# Mutating a minibinder against a putative pre-16S rRNA nuclease

The binding site on this putative pre-16S rRNA nuclease from Chloroflexota mixes two kinds of chemistry. Alanines and larger nonpolar residues form an exposed helical surface, with arginines and a glutamate standing beside them. A binder has to cover the nonpolar surface while leaving those charges paired or in water. All structures and outcomes described here are computed, not measured.

Target sequence: MSGVGRRLGIDLGDRRIGLAVAVDDAPPRGLPTMMRAERASADAARLSVICGEQRIERLVIGLPLHSDGRASAQGEKTLSWADEVARHLRLPVMFIDERYSSERAKERVGRQGGGAGGGEPGPRRRAAYRASIDQAAAELILEDEADPSLHVDPGLIRAAGEA

Starting 66-residue minibinder: SSLLEYIREEDEEFRSLPMNKEIQKEFLEFLKSKGKEFTIEDINEEVLKEIMKLYDDFLEKRAENQ

Folding the sequences together gives this model.
């Protein structure tokens, strides 16, 4: 059994938050992408609605890292955001190494969305593709939770950056 | 309500907000308590930003009462 309980997978971007839910060992399912509010406390309040409806027991958040494992600038933003959001939601957090997940998300969407049309996609198709990528990334984060080698201890990341 | 339904049909960002029927009812009561009366004719980019901010304020207050 690879999963226990009800988890919310989160792919944090600057403008959008990709979301997925998993229950026990069932496959993750994407949720509608959420737009970022102006502050993390507002993001947390919006997420509290989803967490209540889905009865979420823990957050599983992708953490962008440099190839050497140090926190990227986006990773540092993610850690700060997660601290505030988890405090408001009163939920534990698991961080998942996200260094290479972008390629895997694109591959998943390519297989599923795969029109190989002869023409250029229009603006609406590009937007739908981007939303599909966000959802796939959140689903992959929840799948990767089953692999302990992808778990990231934020204390170790922060300690390395201070040295 | 017809106001919130109109906004959700017209604005993708507002439509993406987590909002069920119970929360919609509570939010409309919150707006009344703040003396905020909006009509569909009032809706523009600036008013939508105000409504979005009020919704976040409402949700934060709601969370404090749990």
């Amino acid at each position: 059994m690879s999963g226990v309980g009800r988890r919310l997978g989160i792919d944090l971007g600057d403008r959008r938050i990709g979301l997925a839910v998993a229950v026990d060992d069932a496959p993750p399912r994407g949720l509608p992408t959420m737009m970022r509010a102006e502050r993390a406390s507002a993001d947390a309040a919006r997420l509290s609605v989803i967490c209540g409806e889905q009865r979420i027991e823990r957050l599983v958040i992708g953490l962008p890292l440099h190839s050497d494992g140090r926190a990227s600038a986006q990773g540092e933003k993610t850690l700060s955001w997660a601290d505030e959001v988890a405090r408001h939601l009163r939920l534990p957090v698991m961080f998942i190494d996200e260094r290479y997940s972008s390629e895997r998300a694109k591959e998943r969407v390519g297989r599923q969305g795969g029109g190989a049309g002869g023409g250029e996609p229009g603006p609406r198709r590009r937007a739908a593709y981007r939303a599909s990528i966000d959802q796939a990334a959140a689903e992959l984060i929840l799948e990767d939770e089953a692999d302990p080698s992808l778990h990231v201890d934020p204390g170790l990341i922060r300690a390395a950056g201070e040295a | 309500s017809s106001l919130l339904e109109y906004i959700r049909e017209e604005d993708e960002e507002f439509r993406s907000l987590p909002m069920n029927k119970e929360i919609q009812k509570e939010f409309l009561e919150f707006l009344k308590s703040k003396g905020k009366e909006f009509t569909i004719e009032d809706i523009n980019e600036e008013v939508l930003k105000e409504i979005m901010k009020l919704y976040d304020d409402f949700l934060e207050k709601r969370a404090e009462n749990q």

In the starting model, binder L17, P18, I23 and L59 surround target R46, V49 and I50, and binder E13 rests on target M35. Binder D56 forms a salt bridge with target R46, while binder D57 and E60 pair with target R39. Every mutation is made in the binder, on the running best.

## I23D and M52W

The predicted outcome of I23D with M52W is a large loss of binding. Binder I23 lies against target V49 and binder M52 only grazes target R46, but the variant cannot be placed reliably. A carboxylate beside valine or an oversized indole could each be responsible.

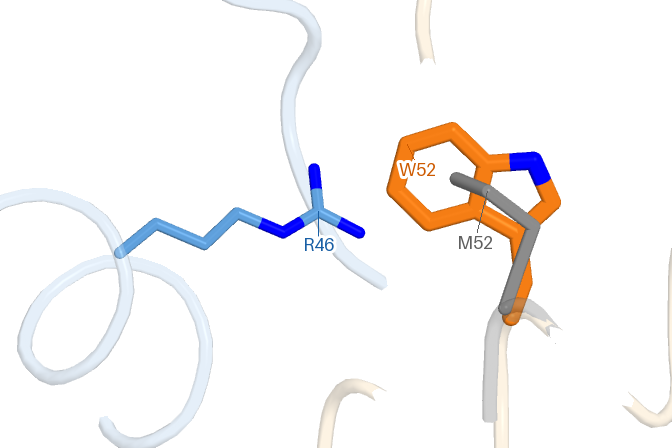
M52W overlaid on the earlier pose near target R46, with the old side chain gray, the new one orange and target residues blue. Only one of the repeated predictions is pictured each time, with dashes for its possible hydrogen bonds; the discussion ignores those that don't recur across predictions.

## L59S and E60A

The computed effect of L59S with E60A on binding is a steep reduction. Binder L59 covers target A45, R46 and V49, while binder E60 pairs with target R39, hydrogen-bonds to S41 and touches A42. No dependable binding mode emerges, plausibly because nonpolar cover and a charge partner go together.

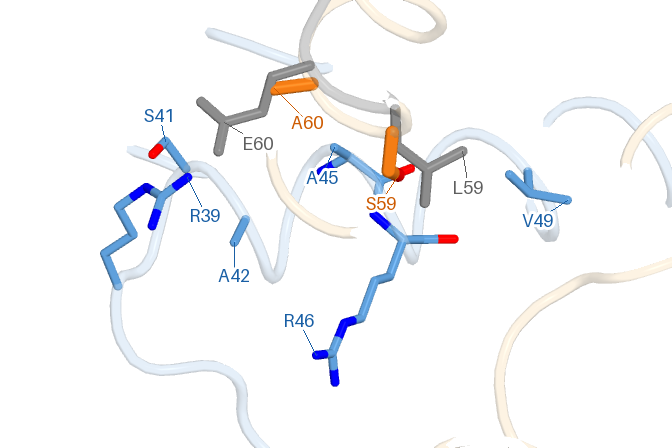
L59S and E60A overlaid on the earlier pose, with target R39, S41, A45, R46 and V49.

## N20Y and E60W

For the N20Y/E60W variant, we expect binding far weaker than the running best's. Binder Y20 trades a hydrogen bond to target E53 for contact with V49 and E53. Binder W60 reaches target H88 but gives up R39, S41 and A42, and binder D57 also loses its salt bridge to R39. Abandoning that arginine is a likely cost, although neither mutation is isolated.

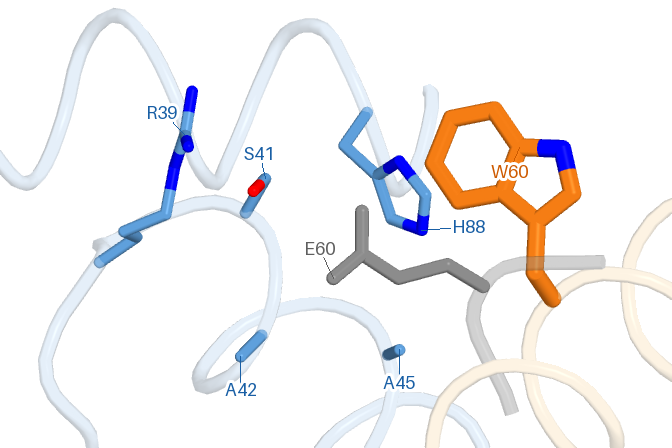
E60W with target R39, S41, A42 and H88.

## D56E and E60K

Under D56E and E60K, the modelled interface becomes much weaker. The original binder acids pair with target R46 and R39, respectively, and the variant has no trustworthy pose. Lysine could repel R39, and the longer acid at position 56 could be misaligned with R46.

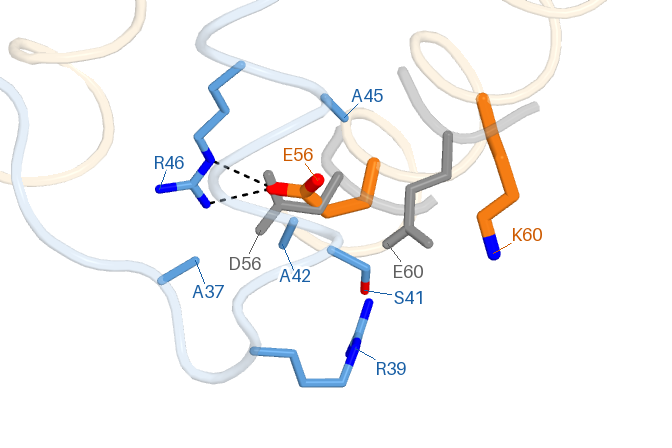
D56E and E60K with target R39, S41, A42 and R46.

## N20P

Next to the running best, the N20P variant is predicted to bind the target better. Binder N20 hydrogen-bonds to target E53, whereas proline lies against both V49 and E53. The ring may stiffen the binder loop while adding nonpolar contact, and an exposed hydrogen bond may be cheap to lose because water competes for it. N20P is carried forward.

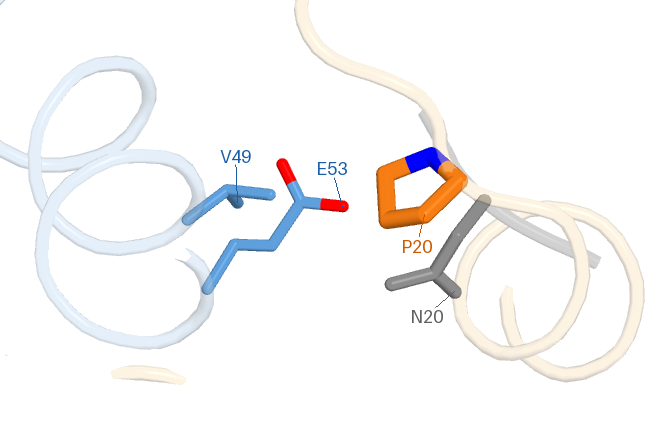
N20P with target V49 and E53.

## E60D

The model indicates that E60D greatly weakens the interface. Binder E60 engages target R39, S41 and A42, but aspartate merely brushes A45. The binder shifts, separating its D56 from target A42 and breaking the salt bridge from its D57 to target R39. The charge is unchanged, so the loss of one methylene's reach probably matters.

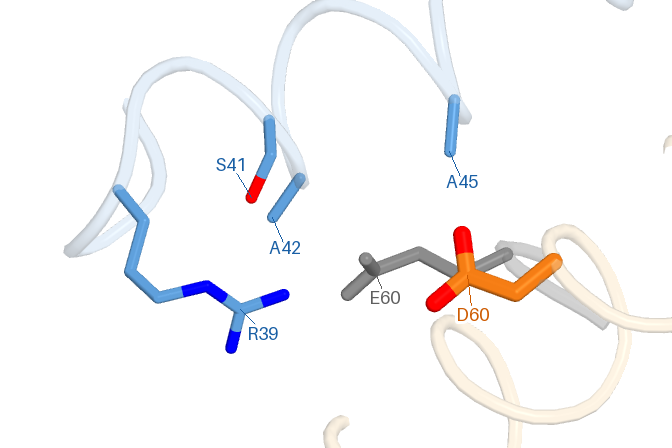
E60D with target R39, S41, A42 and A45.

## D56P

The predicted outcome of D56P is a severe loss of binding. Binder D56 touches target A42 and pairs with R46, whereas the proline variant has no well-defined placement. Proline removes the charge and lacks the backbone NH that a helix uses for hydrogen bonding, so both the salt bridge and the binder's fourth helix may suffer.

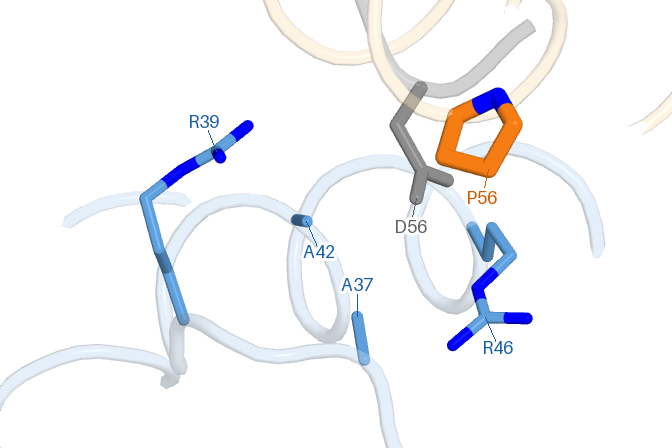
D56P with target R39, A42 and R46.

## P20Q

Judged against the running best, the computed effect of P20Q on binding is a large reduction. Glutamine hydrogen-bonds to target E53 but loses proline's contact with V49. Farther away, binder D57 releases target R39, and binder E60 loses its hydrogen bond to target S41 and its contact with A42. With the asparagine result, this suggests that proline's shape is worth more here than an amide's hydrogen bond.

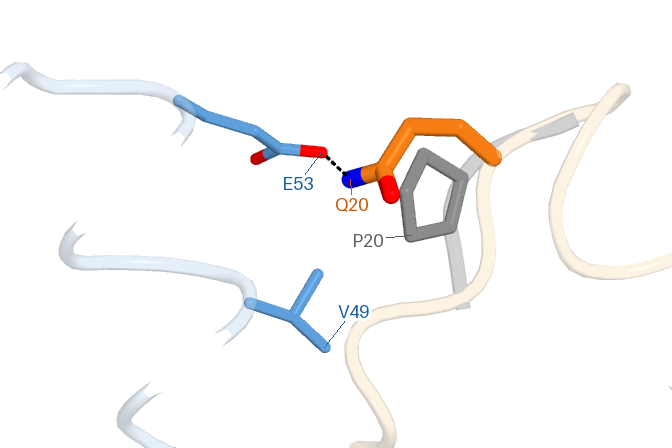
P20Q with target V49 and E53.

## L59A

For the L59A variant, we expect binding stronger than the running best's. Leucine spans target A45, R46 and V49, while alanine touches only A45. Elsewhere, binder E12 gains contact with target M35, binder S16 meets target M34, and binder E13 pairs with target R46. Binder P20 leaves target V49 and E53, and binder D56 leaves target A42.

The smaller side chain may let the binder settle differently, bringing its second helix closer. L59A is carried forward.

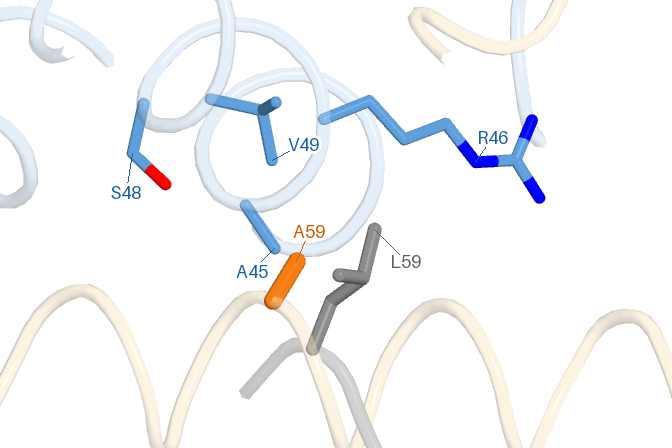
L59A with target A45, R46 and V49.

## Y55G

Under Y55G, the predicted interface becomes far weaker. Binder Y55 lies against target R46, and without it the model cannot settle on a pose. Glycine removes an aromatic surface suited to arginine and also tends to destabilize helices, so either effect could contribute.

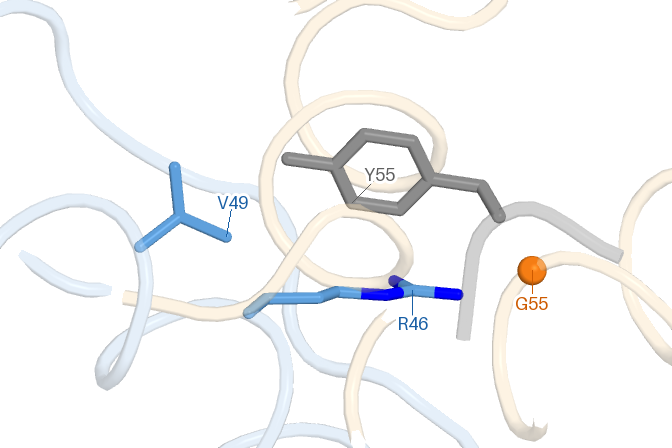
Y55G overlaid on the earlier pose, with target R46 and V49.

## Y55W and A59R

Next to the running best, the Y55W/A59R variant is expected to bind much worse. Binder Y55 and A59 contact target R46 and A45, respectively, and their larger replacements yield no reliable complex. Crowding is plausible, as is repulsion between binder R59 and target R46.

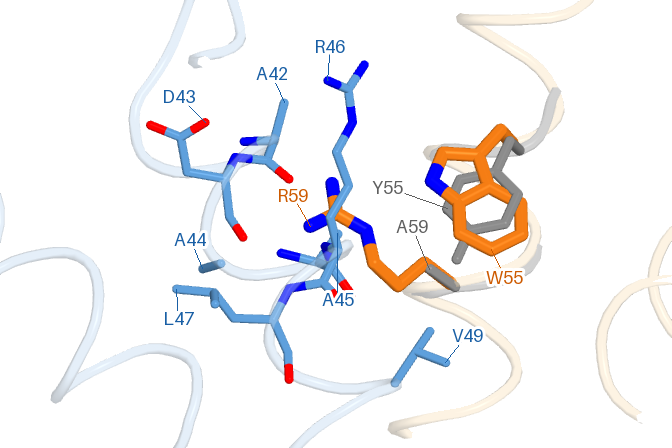
Y55W and A59R overlaid on the earlier pose, with target A42, A45, R46 and V49.

## E12K and E60D

The model indicates that E12K with E60D sharply weakens the interface. At this stage binder E12 touches target M35 and binder E60 touches target A45, while the variant's position is uncertain. E60D alone was already unfavorable in an earlier background, so this design says little about lysine at position 12.

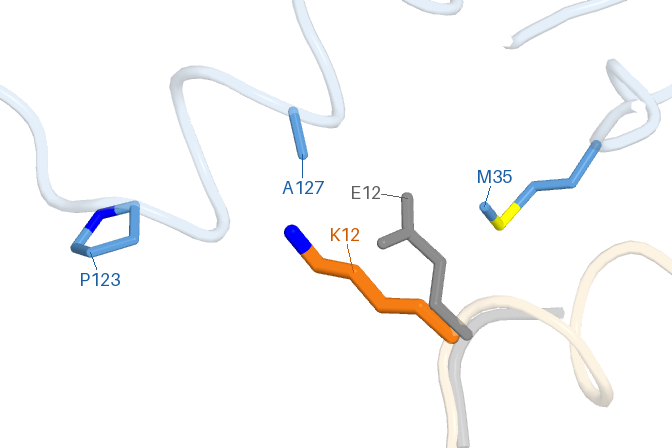
E12K overlaid on the earlier pose, with target M35, P123 and A127.

## L17T

The predicted outcome of L17T is a large loss of binding. Both leucine and threonine contact target R46, and binder P20 even regains target E53, so the contacts do not explain the result. The shorter, more polar threonine may cover the arginine less well or alter the binder loop.

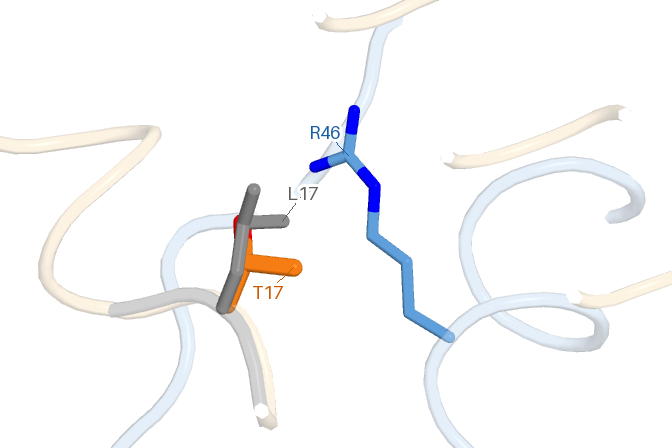
L17T with target R46.

## I23V and A63L

The computed effect of I23V with A63L on binding is an improvement. Binder V23 keeps isoleucine's contact with target V49 but drops the one with E53. Binder A63 scarcely reaches target S48, whereas leucine nestles against S48, H88 and L89. Binder P20 returns to target V49 and E53, and binder D56 to target A42. Meanwhile, binder E12 leaves target M35, binder E13 loses its salt bridge to target R46, and binder Y55 moves off that arginine.

Extending the interface onto another target helix is a plausible benefit, but the two mutations are not tested separately. Both are carried forward.

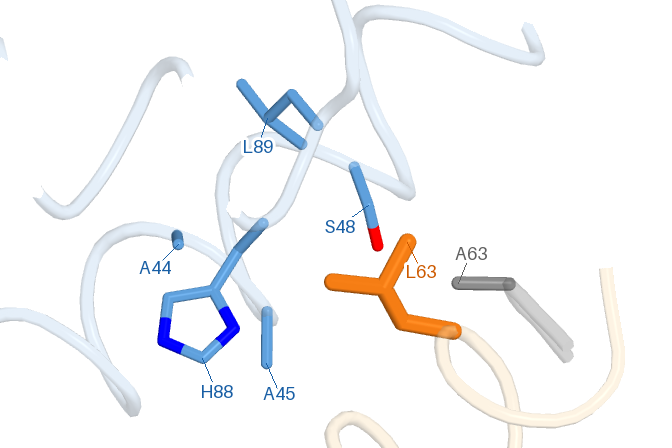
A63L with target S48, H88 and L89.

## A59L

For the A59L variant, we expect binding on par with the running best's. Leucine again covers target R46 and V49 as well as A45. Binder D57 recovers its salt bridge to target R39 and binder E60 touches target S41 and A42, but binder S16 leaves target M35 and binder V23 leaves target V49. These changes may offset each other, and alanine's earlier advantage appears to depend on the surrounding residues. A59 is retained.

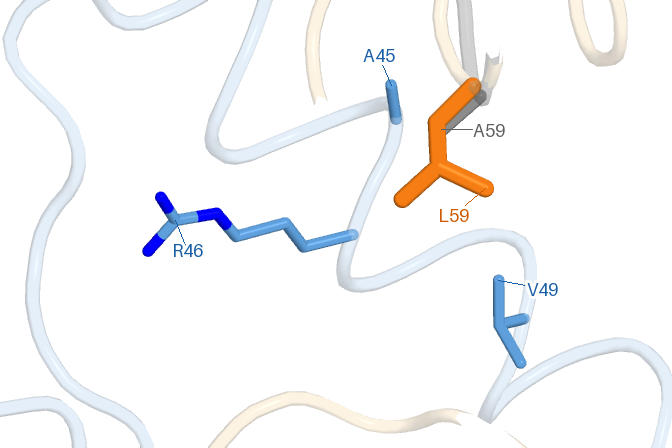
A59L with target A45, R46 and V49.

## E13L and P18W

Under E13L and P18W, the modelled interface becomes much weaker. Binder L13 keeps the contact with target M35. Binder W18 keeps target V49 and I50 and adds L31 and E53, but loses R46. Binder S16 leaves target M35, while binder D57 pairs with target R39 and binder E60 hydrogen-bonds to the backbone of target A42. These mixed changes offer no clear explanation, although tryptophan may strain the loop or the lost acid may matter near R46.

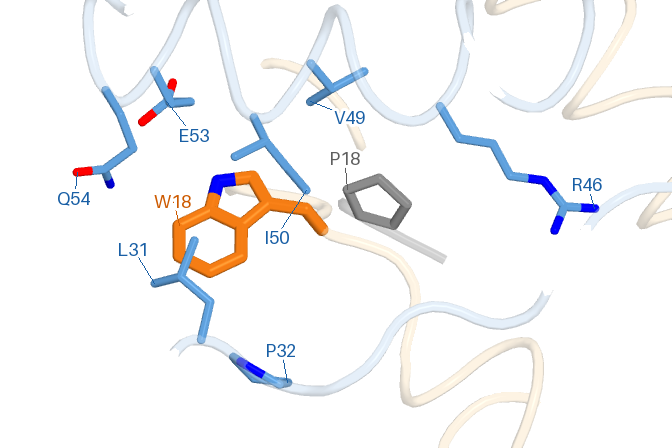
P18W with target L31, R46, V49, I50 and E53.

## P18I

Next to the running best, the P18I variant is predicted to bind about equally well. Isoleucine keeps target I50 and exchanges R46 and V49 for P32. Binder E13 now touches and pairs with target R46, and binder D57 pairs with target R39, while binder V23 loses target V49. The new salt bridges may compensate for the lost nonpolar contact. P18 is retained.

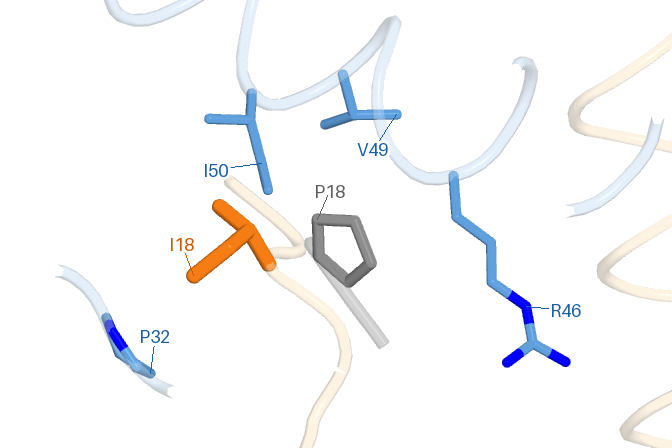
P18I with target P32, R46, V49 and I50.

## The overall best design

The best design carries N20P, I23V, L59A and A63L. It is predicted to bind far better than the starting design, and its interface is modelled with confidence.

Final sequence: SSLLEYIREEDEEFRSLPMPKEVQKEFLEFLKSKGKEFTIEDINEEVLKEIMKLYDDFAEKRLENQ

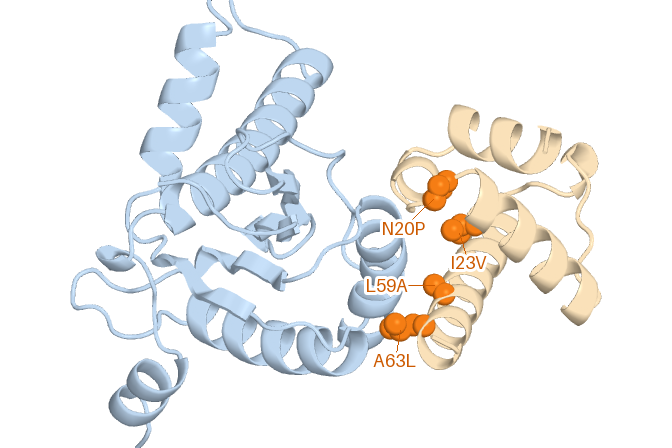
The final complex, with the target pale blue, the binder pale orange and side chains that differ from the start as orange spheres.

## What the predictions favor

Around target R46, V49 and I50, the predictions favor compact nonpolar side chains: binder L17, P18, P20 and V23. Proline outperforms asparagine and glutamine at position 20, while position 18 also accepts isoleucine. Binder E13 and S16 border this patch at target M35.

The target arginines favor acidic partners of suitable length, with binder D56 facing R46 and binder E60 facing R39. Between these acids, position 59 takes alanine or, in the final background, leucine over target A45. Binder L63, introduced together with V23, extends nonpolar contact to target S48, H88 and L89, and the backbone of binder Q66 hydrogen-bonds to target R90.

The clearest mutations to avoid are those that are unfavorable on their own: L17T, P20Q, Y55G, D56P and E60D. Tryptophans, positive charges near the target arginines and an acid beside target V49 also appear in poorly performing designs, but only in pairs of mutations, so those cautions are less certain.